# Fitting a nanobody to an acyl carrier protein

How does a binder cover exposed hydrophobic side chains when charged ones, which prefer water, lie right beside them? That is the problem posed by this acyl carrier protein from Bacillota, where a greasy helical face is bordered by acidic residues. All structures and binding effects here are computed, and only experiments could confirm them.

The target sequence: MNFEEKIISIIKNNTEGKNKDVTISTDIRKDLGIDSFDSLMVITALEDEFSIYIPDTDFEGINTVSDIIRLLLEKYPDLGEKSYD

The starting nanobody: DVQLVESGGGSVQAGGSLRLSCAASGRTSSIRIMAWFRQAPGKEREFVVAIGLRRGLTSYADSVKGRFTISVDNAKDTVYLQMNSLKPEDTAVYYCAAAVLPSSPSRENLYWGLGTQVTVSS

Folding the sequences together gives this model.
């Protein structure tokens, strides 16, 4: 799968989004209702999958899946050029 | 599989302190997050605190911030909850929980301990 599909998969697997349509325009707070524990789950899953570091301050400005993708590619552009399982 | 065993619960006067431990066994290298939840009689189980084991990122419920501290032993298989300035509303069964990634995708799929009772009298 591509990078966008992988991000969506991780979010679905670490939130209550498994039974919802999750797209790049999905608002993770309003549409998925994540709390502080859920945020830690998502951050930890992203850091583990990509072997990266995500500061808490970067994540506080994030509303949509596309915001997450933009943040990660800005800091780690090579992630967008890989294929994922 | 992961097994979690809590200890350190007991009775204490308001204003007192207790230190809870949670020992993990089994596939402990797969654990990414350790957490504490609590359940008071007649209430739903609520989040207290969690720590990400990769780099120590913590998240605390507002009701315990500044009073409770989570820590991890460097030997890795044990987490602690230091509870200071205890109040009667902290009375609950405290449960240790673990998330194993990538196959632990939500809080409904956490591994749980059997719990340890904490009682705070006024």

Numbering runs sequentially along each chain, not by an antibody scheme. At the outset, the binder's F37, F47, A50 and L110 gather around the target's F37, while binder I33 rests on target L40, M41 and T44. Each step mutates the template, meaning the best design so far, and is compared with it.

## The helical face and its rim

What is R55Y+S106A likely to do to binding? Likely enhance it, so both mutations enter the template. In CDR2, Y55 gives up arginine's salt bridge to target E47 but lies against target E47, I52 and Y53, hydrogen bonding to the I52 backbone. In CDR3, A106 forms a backbone-to-backbone hydrogen bond with target N13, which serine only grazed. Either mutation could account for the gain.

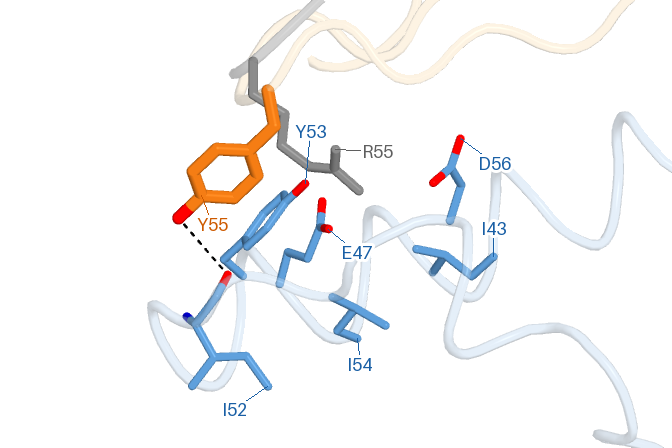
R55Y near target E47, I52 and Y53, with the old side chain gray, the new one orange and target residues blue. Here and below, any dashes link polar atoms that lie close in one sampled model; only those that persist from model to model count as bonds in the text.

Is I33W, in CDR1, a neutral change? No, it is predicted to be very detrimental. Tryptophan trades target L40 for target F37, and the binder's hydrogen bonds to target S36 and N13 disappear. The large ring probably pushes the surfaces out of register.

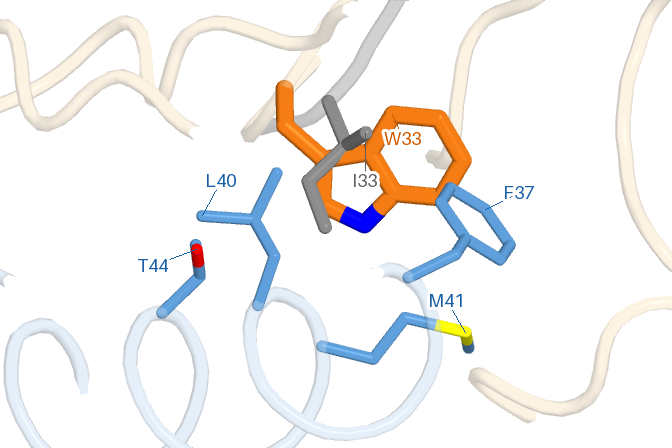
I33W beside target F37, L40, M41 and T44.

Does P102S make a stronger binder than the template, or a weaker one? Neither, in the model, and the template stands. This CDR3 proline only brushes target D48, and serine only brushes target N13, so little seems to be at stake.

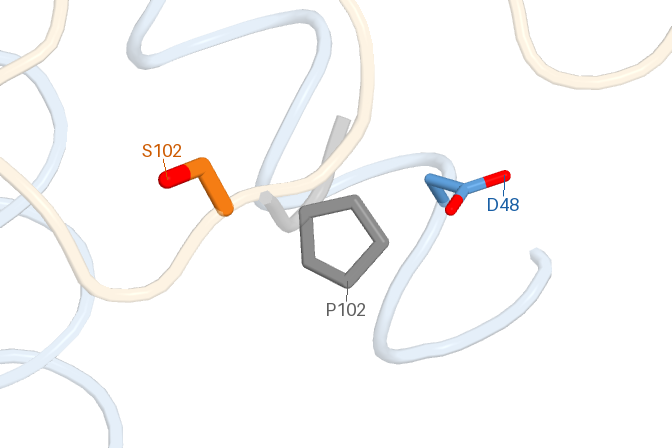
P102S with target D48.

Should A50V be avoided? Yes, predicted binding drops. Valine keeps this CDR2 position's contact with target F37 and adds target L40, but binder I33 loses L40. The extra bulk may simply displace a neighbor.

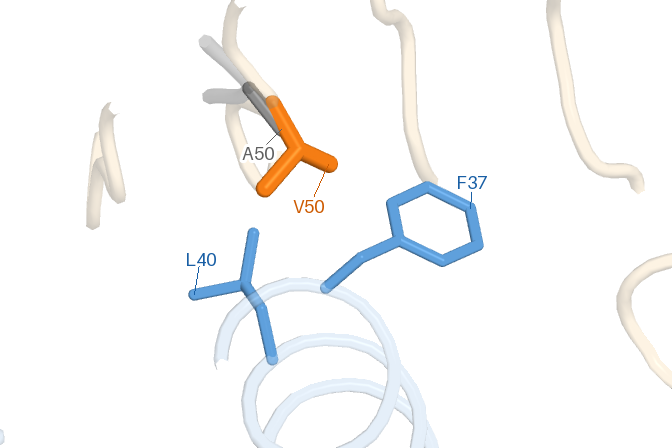
A50V beside target F37 and L40.

## Along CDR2

Will the target be bound less tightly after R54Y+L57F? Yes, the model expects so. Binder R54 formed a salt bridge with target D48, whereas tyrosine finds no lasting partner. F57 touches the same target residues as leucine (L40, I43 and D56), and binder A106 loses its bond to target N13. The blame cannot be assigned to one mutation.

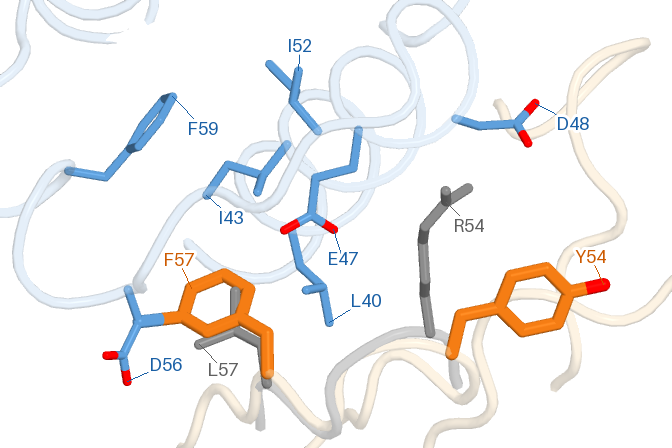
R54Y+L57F near target L40, I43, E47, D48 and D56.

Is the binder improved by G52F? It appears not; the prediction is far worse. The glycine lies at the edge of contact with target L40 and T44, and with phenylalanine no reliable bound arrangement emerges. There may be no room for a ring here, or the loop may need glycine's flexibility.

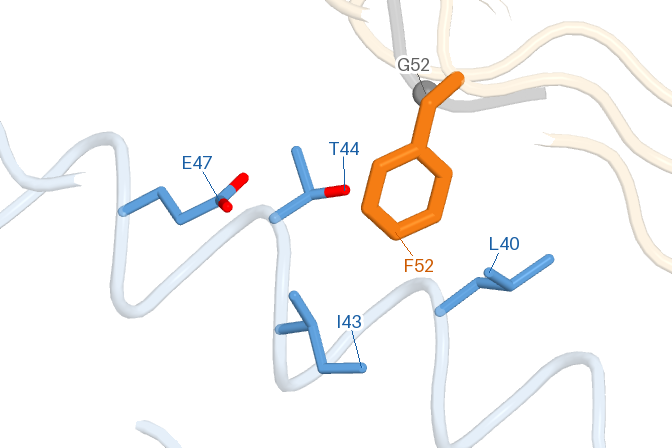
G52F near target L40, I43, T44 and E47.

How is A50W+L57Y likely to affect binding? It should diminish it sharply. Binder W50 reaches target S36, F37 and L40, but Y57 abandons target L40 and I43, keeping only D56. Binder R107 also leaves target F37. Crowding is a plausible cause, though the two rings are not tested separately.

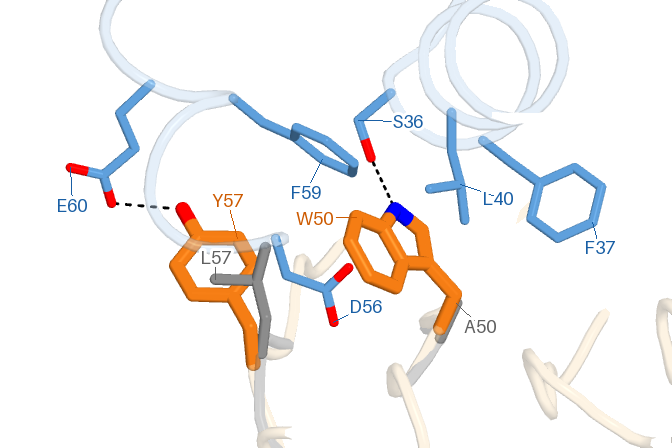
A50W+L57Y near target S36, F37, L40 and D56, with the old binder laid onto the new pose.

Is L57I+L110Y neutral for binding? No, the computed loss is large. Binder I57 exchanges target I43 for Y53, while Y110 in CDR3 stays on target F37. Hydrogen bonds to target S36 and N13 vanish, as does binder R107's salt bridge to target D38. Even conservative-looking mutations can apparently unsettle distant contacts.

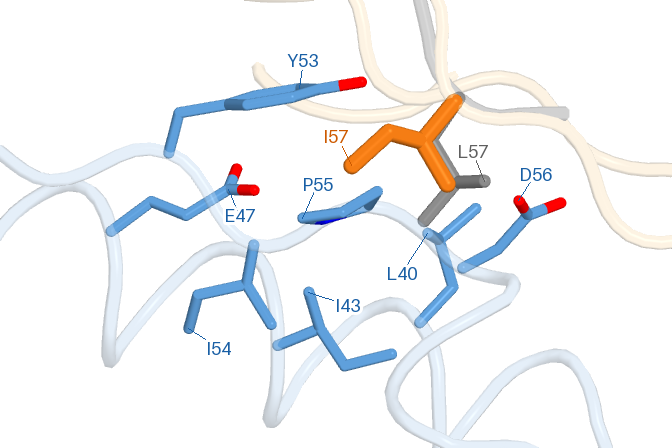
L57I near target L40, I43, Y53 and D56.

Which better describes the L57R variant, stronger or weaker than the template? Stronger, by prediction, and it becomes the template. Arginine preserves leucine's packing on target L40 and I43, then adds salt bridges to target E47 and D56 and a hydrogen bond to the target's I54 backbone. A greasy stem with a positive tip seems well matched to this boundary between hydrophobic and acidic surface.

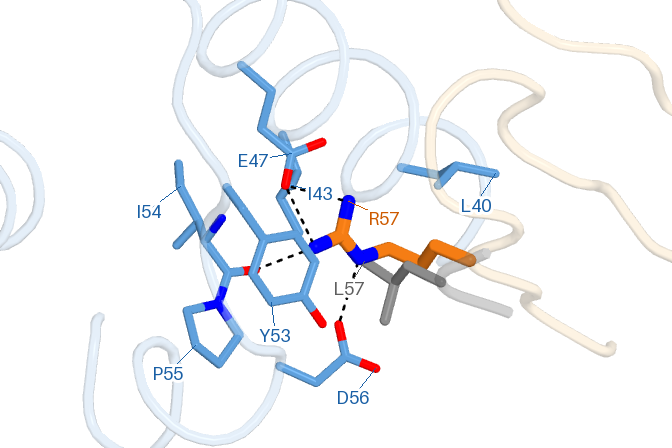
L57R among target L40, I43, E47, I54 and D56.

## CDR1, CDR3 and their neighbors

Should I33M be avoided? Yes, modelled binding falls. Methionine holds target L40 and M41 but swaps T44 for F37, and binder E108 comes close to the like-charged target E16. A long, flexible chain may fit this spot less well than a compact, branched one.

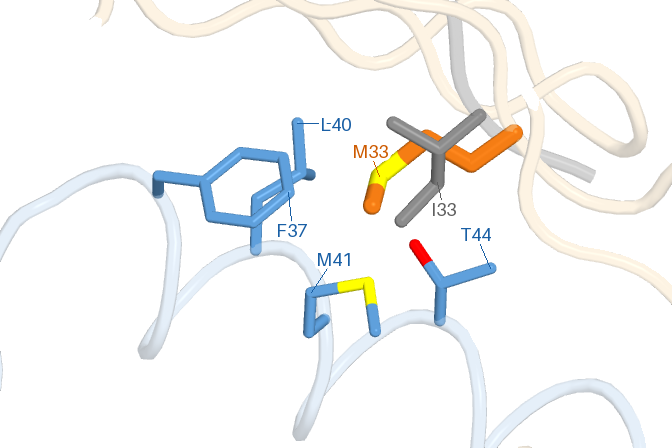
I33M beside target F37, L40, M41 and T44.

Will A99V+P105S, both in CDR3, loosen the hold on the target? No, it is expected to stay about as tight, and the template is unchanged. Binder V99 gains packing on target F37, while position 105 remains peripheral, near target N13. Binder R107 loses target F37 and its salt bridge to D35, so gains and losses may cancel.

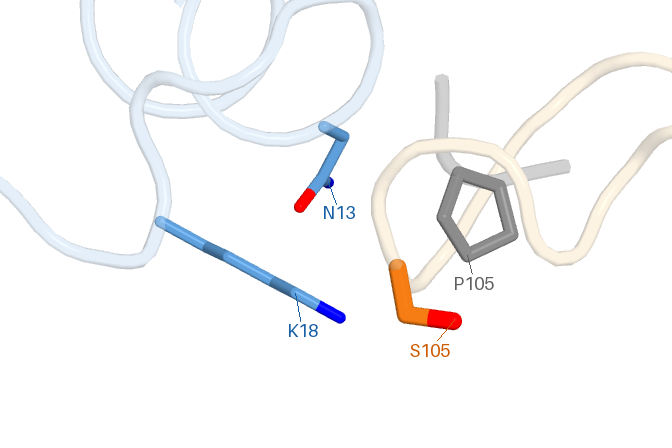
P105S near target N13 and K18.

Does R57P+E108Y improve the binder? It appears not; predicted binding worsens. Proline keeps only target L40, forfeiting arginine's salt bridges and hydrogen bond. Binder Y108 loses glutamate's salt bridge to target K18 but reaches target N14, M41, T44, A45 and D48 as the whole binder shifts. These new contacts apparently fail to repay the losses.

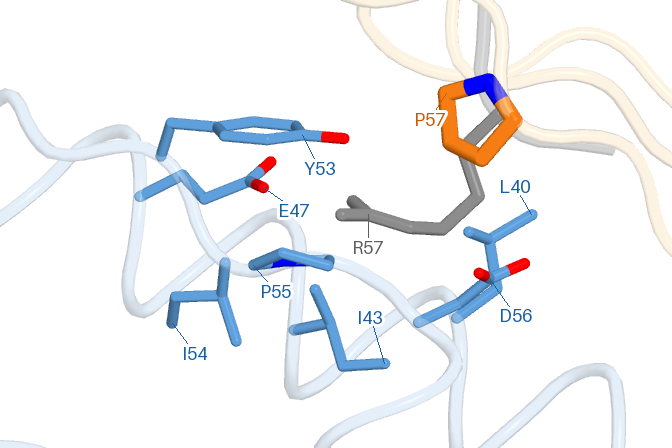
R57P near target L40, I43, E47 and D56.

What will I33V likely do to binding? Likely enhance it, and valine joins the template. It touches target L40, M41 and T44 just as isoleucine did, while binder A50 gains target L40 and binder R32 packs against target D48. Since tryptophan and methionine both fared worse, a smaller branched residue may let its neighbors settle closer.

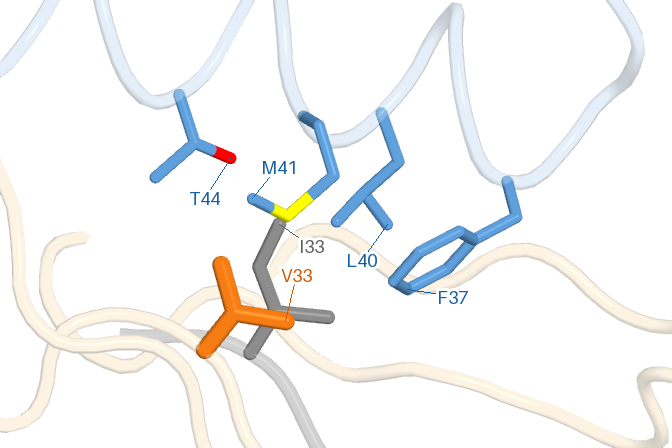
I33V beside target L40, M41 and T44.

Is A99R+A106G a neutral change? No, it is computed to be highly detrimental. Binder R99 keeps target M41 and adds N14, but G106 loses the backbone bond to target N13, and binder L101 comes off target T44 and A45. Arginine's bulk, glycine's flexibility or both may disturb CDR3.

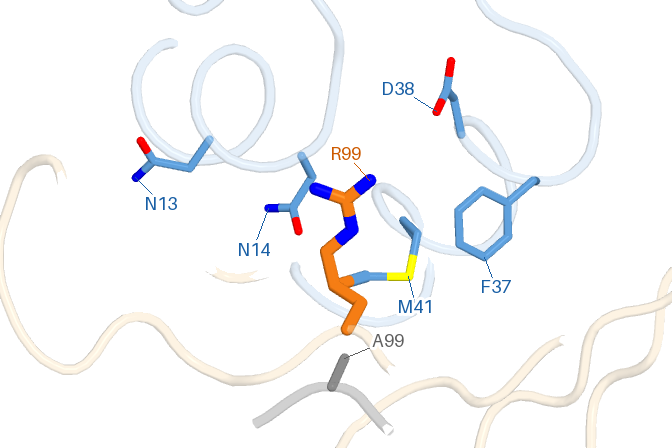
A99R near target N13, N14, F37, D38 and M41.

Is the S104N variant stronger or weaker than the template? Neither; predicted binding is equivalent, and the template keeps serine. Its hydrogen bond to target N13 becomes a glancing contact with asparagine, suggesting that this CDR3 bond contributes little.

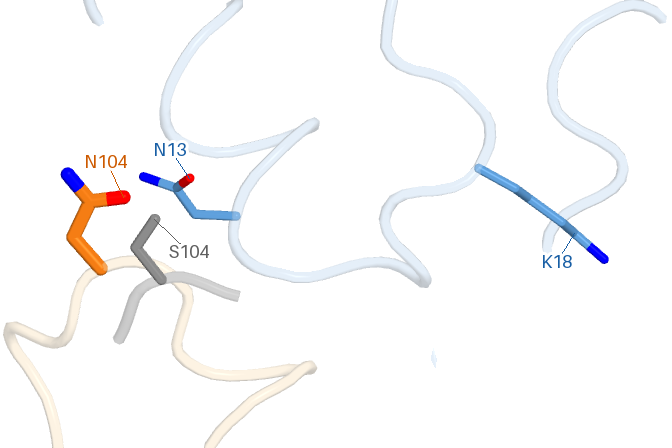
S104N near target N13 and K18.

## Facing the target's E47 and D48

Should R54I be avoided? Not necessarily; it is predicted to be neutral, though it is not carried forward. Isoleucine replaces the salt bridge to target D48 with packing on target T44, E47 and D48. An exposed salt bridge competes with water, so packing may be worth about as much.

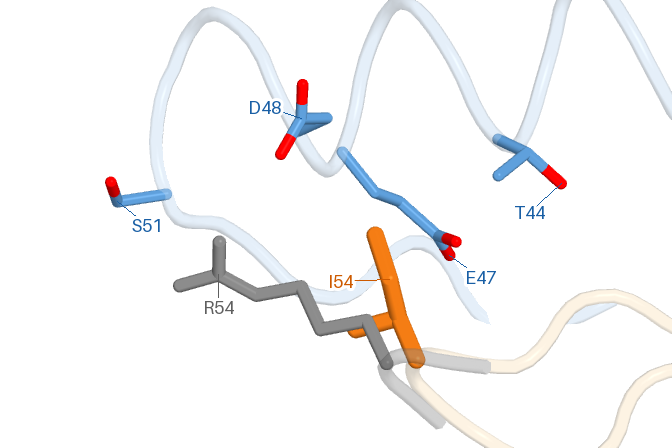
R54I near target T44, E47, D48 and S51.

Will the target be held less tightly after R54L+P105S? No, more tightly in the model, and both mutations are kept. Binder L54 packs on target E47 and D48 instead of forming a salt bridge. S105 gives up proline's contact with target K18, while binder R107 loses its bridge to target D35 and settles against N14, T15 and E16. Neither mutation is tested alone, so the credit belongs to the pair.

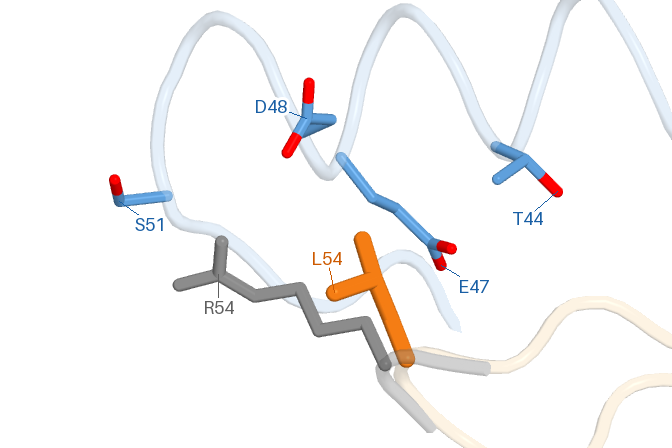
R54L near target T44, E47, D48 and S51.

## What this target wants

The best design carries I33V+R54L+R55Y+L57R+P105S+S106A. It has a confidently modelled interface and is predicted to bind far better than the starting nanobody.

Its sequence: DVQLVESGGGSVQAGGSLRLSCAASGRTSSIRVMAWFRQAPGKEREFVVAIGLLYGRTSYADSVKGRFTISVDNAKDTVYLQMNSLKPEDTAVYYCAAAVLPSSSARENLYWGLGTQVTVSS

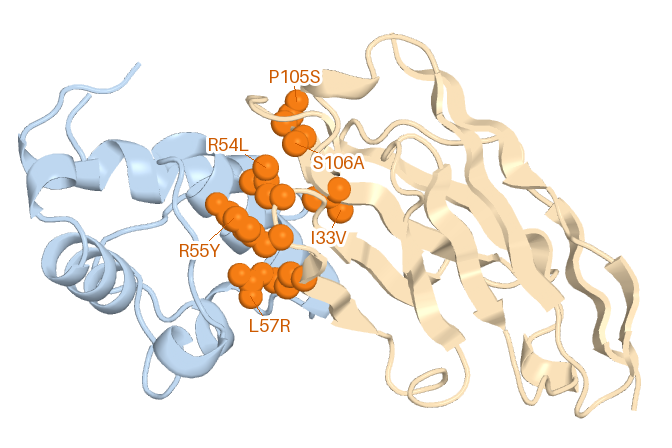
The whole final complex, with the target pale blue, the binder pale orange and side chains that differ from the start as orange spheres.

The predictions favor compact residues over the target's hydrophobic face: valine at binder position 33, alanine at 50 and glycine at 52. Every enlargement tried at those positions fares worse. Binder F37, F47 and L110 continue to enclose target F37, and binder S59 hydrogen bonds to target S36.

At the acidic rim, they favor arginine at binder position 57, which packs and pairs charges at once. Positive charge is not needed everywhere, however. Binder R32 still bridges to target D48, but the best design has leucine at 54 and tyrosine at 55, each introduced alongside another mutation.

In CDR3, the favored arrangement keeps binder L101 on target T44 and A45, A106 bonded to the backbone of target N13, and R107 paired with target E16 and D38. Binder positions 102 and 104 tolerate the small polar substitutions tried. Above all, the predictions argue against adding bulk over the helical face, even when it brings new contacts.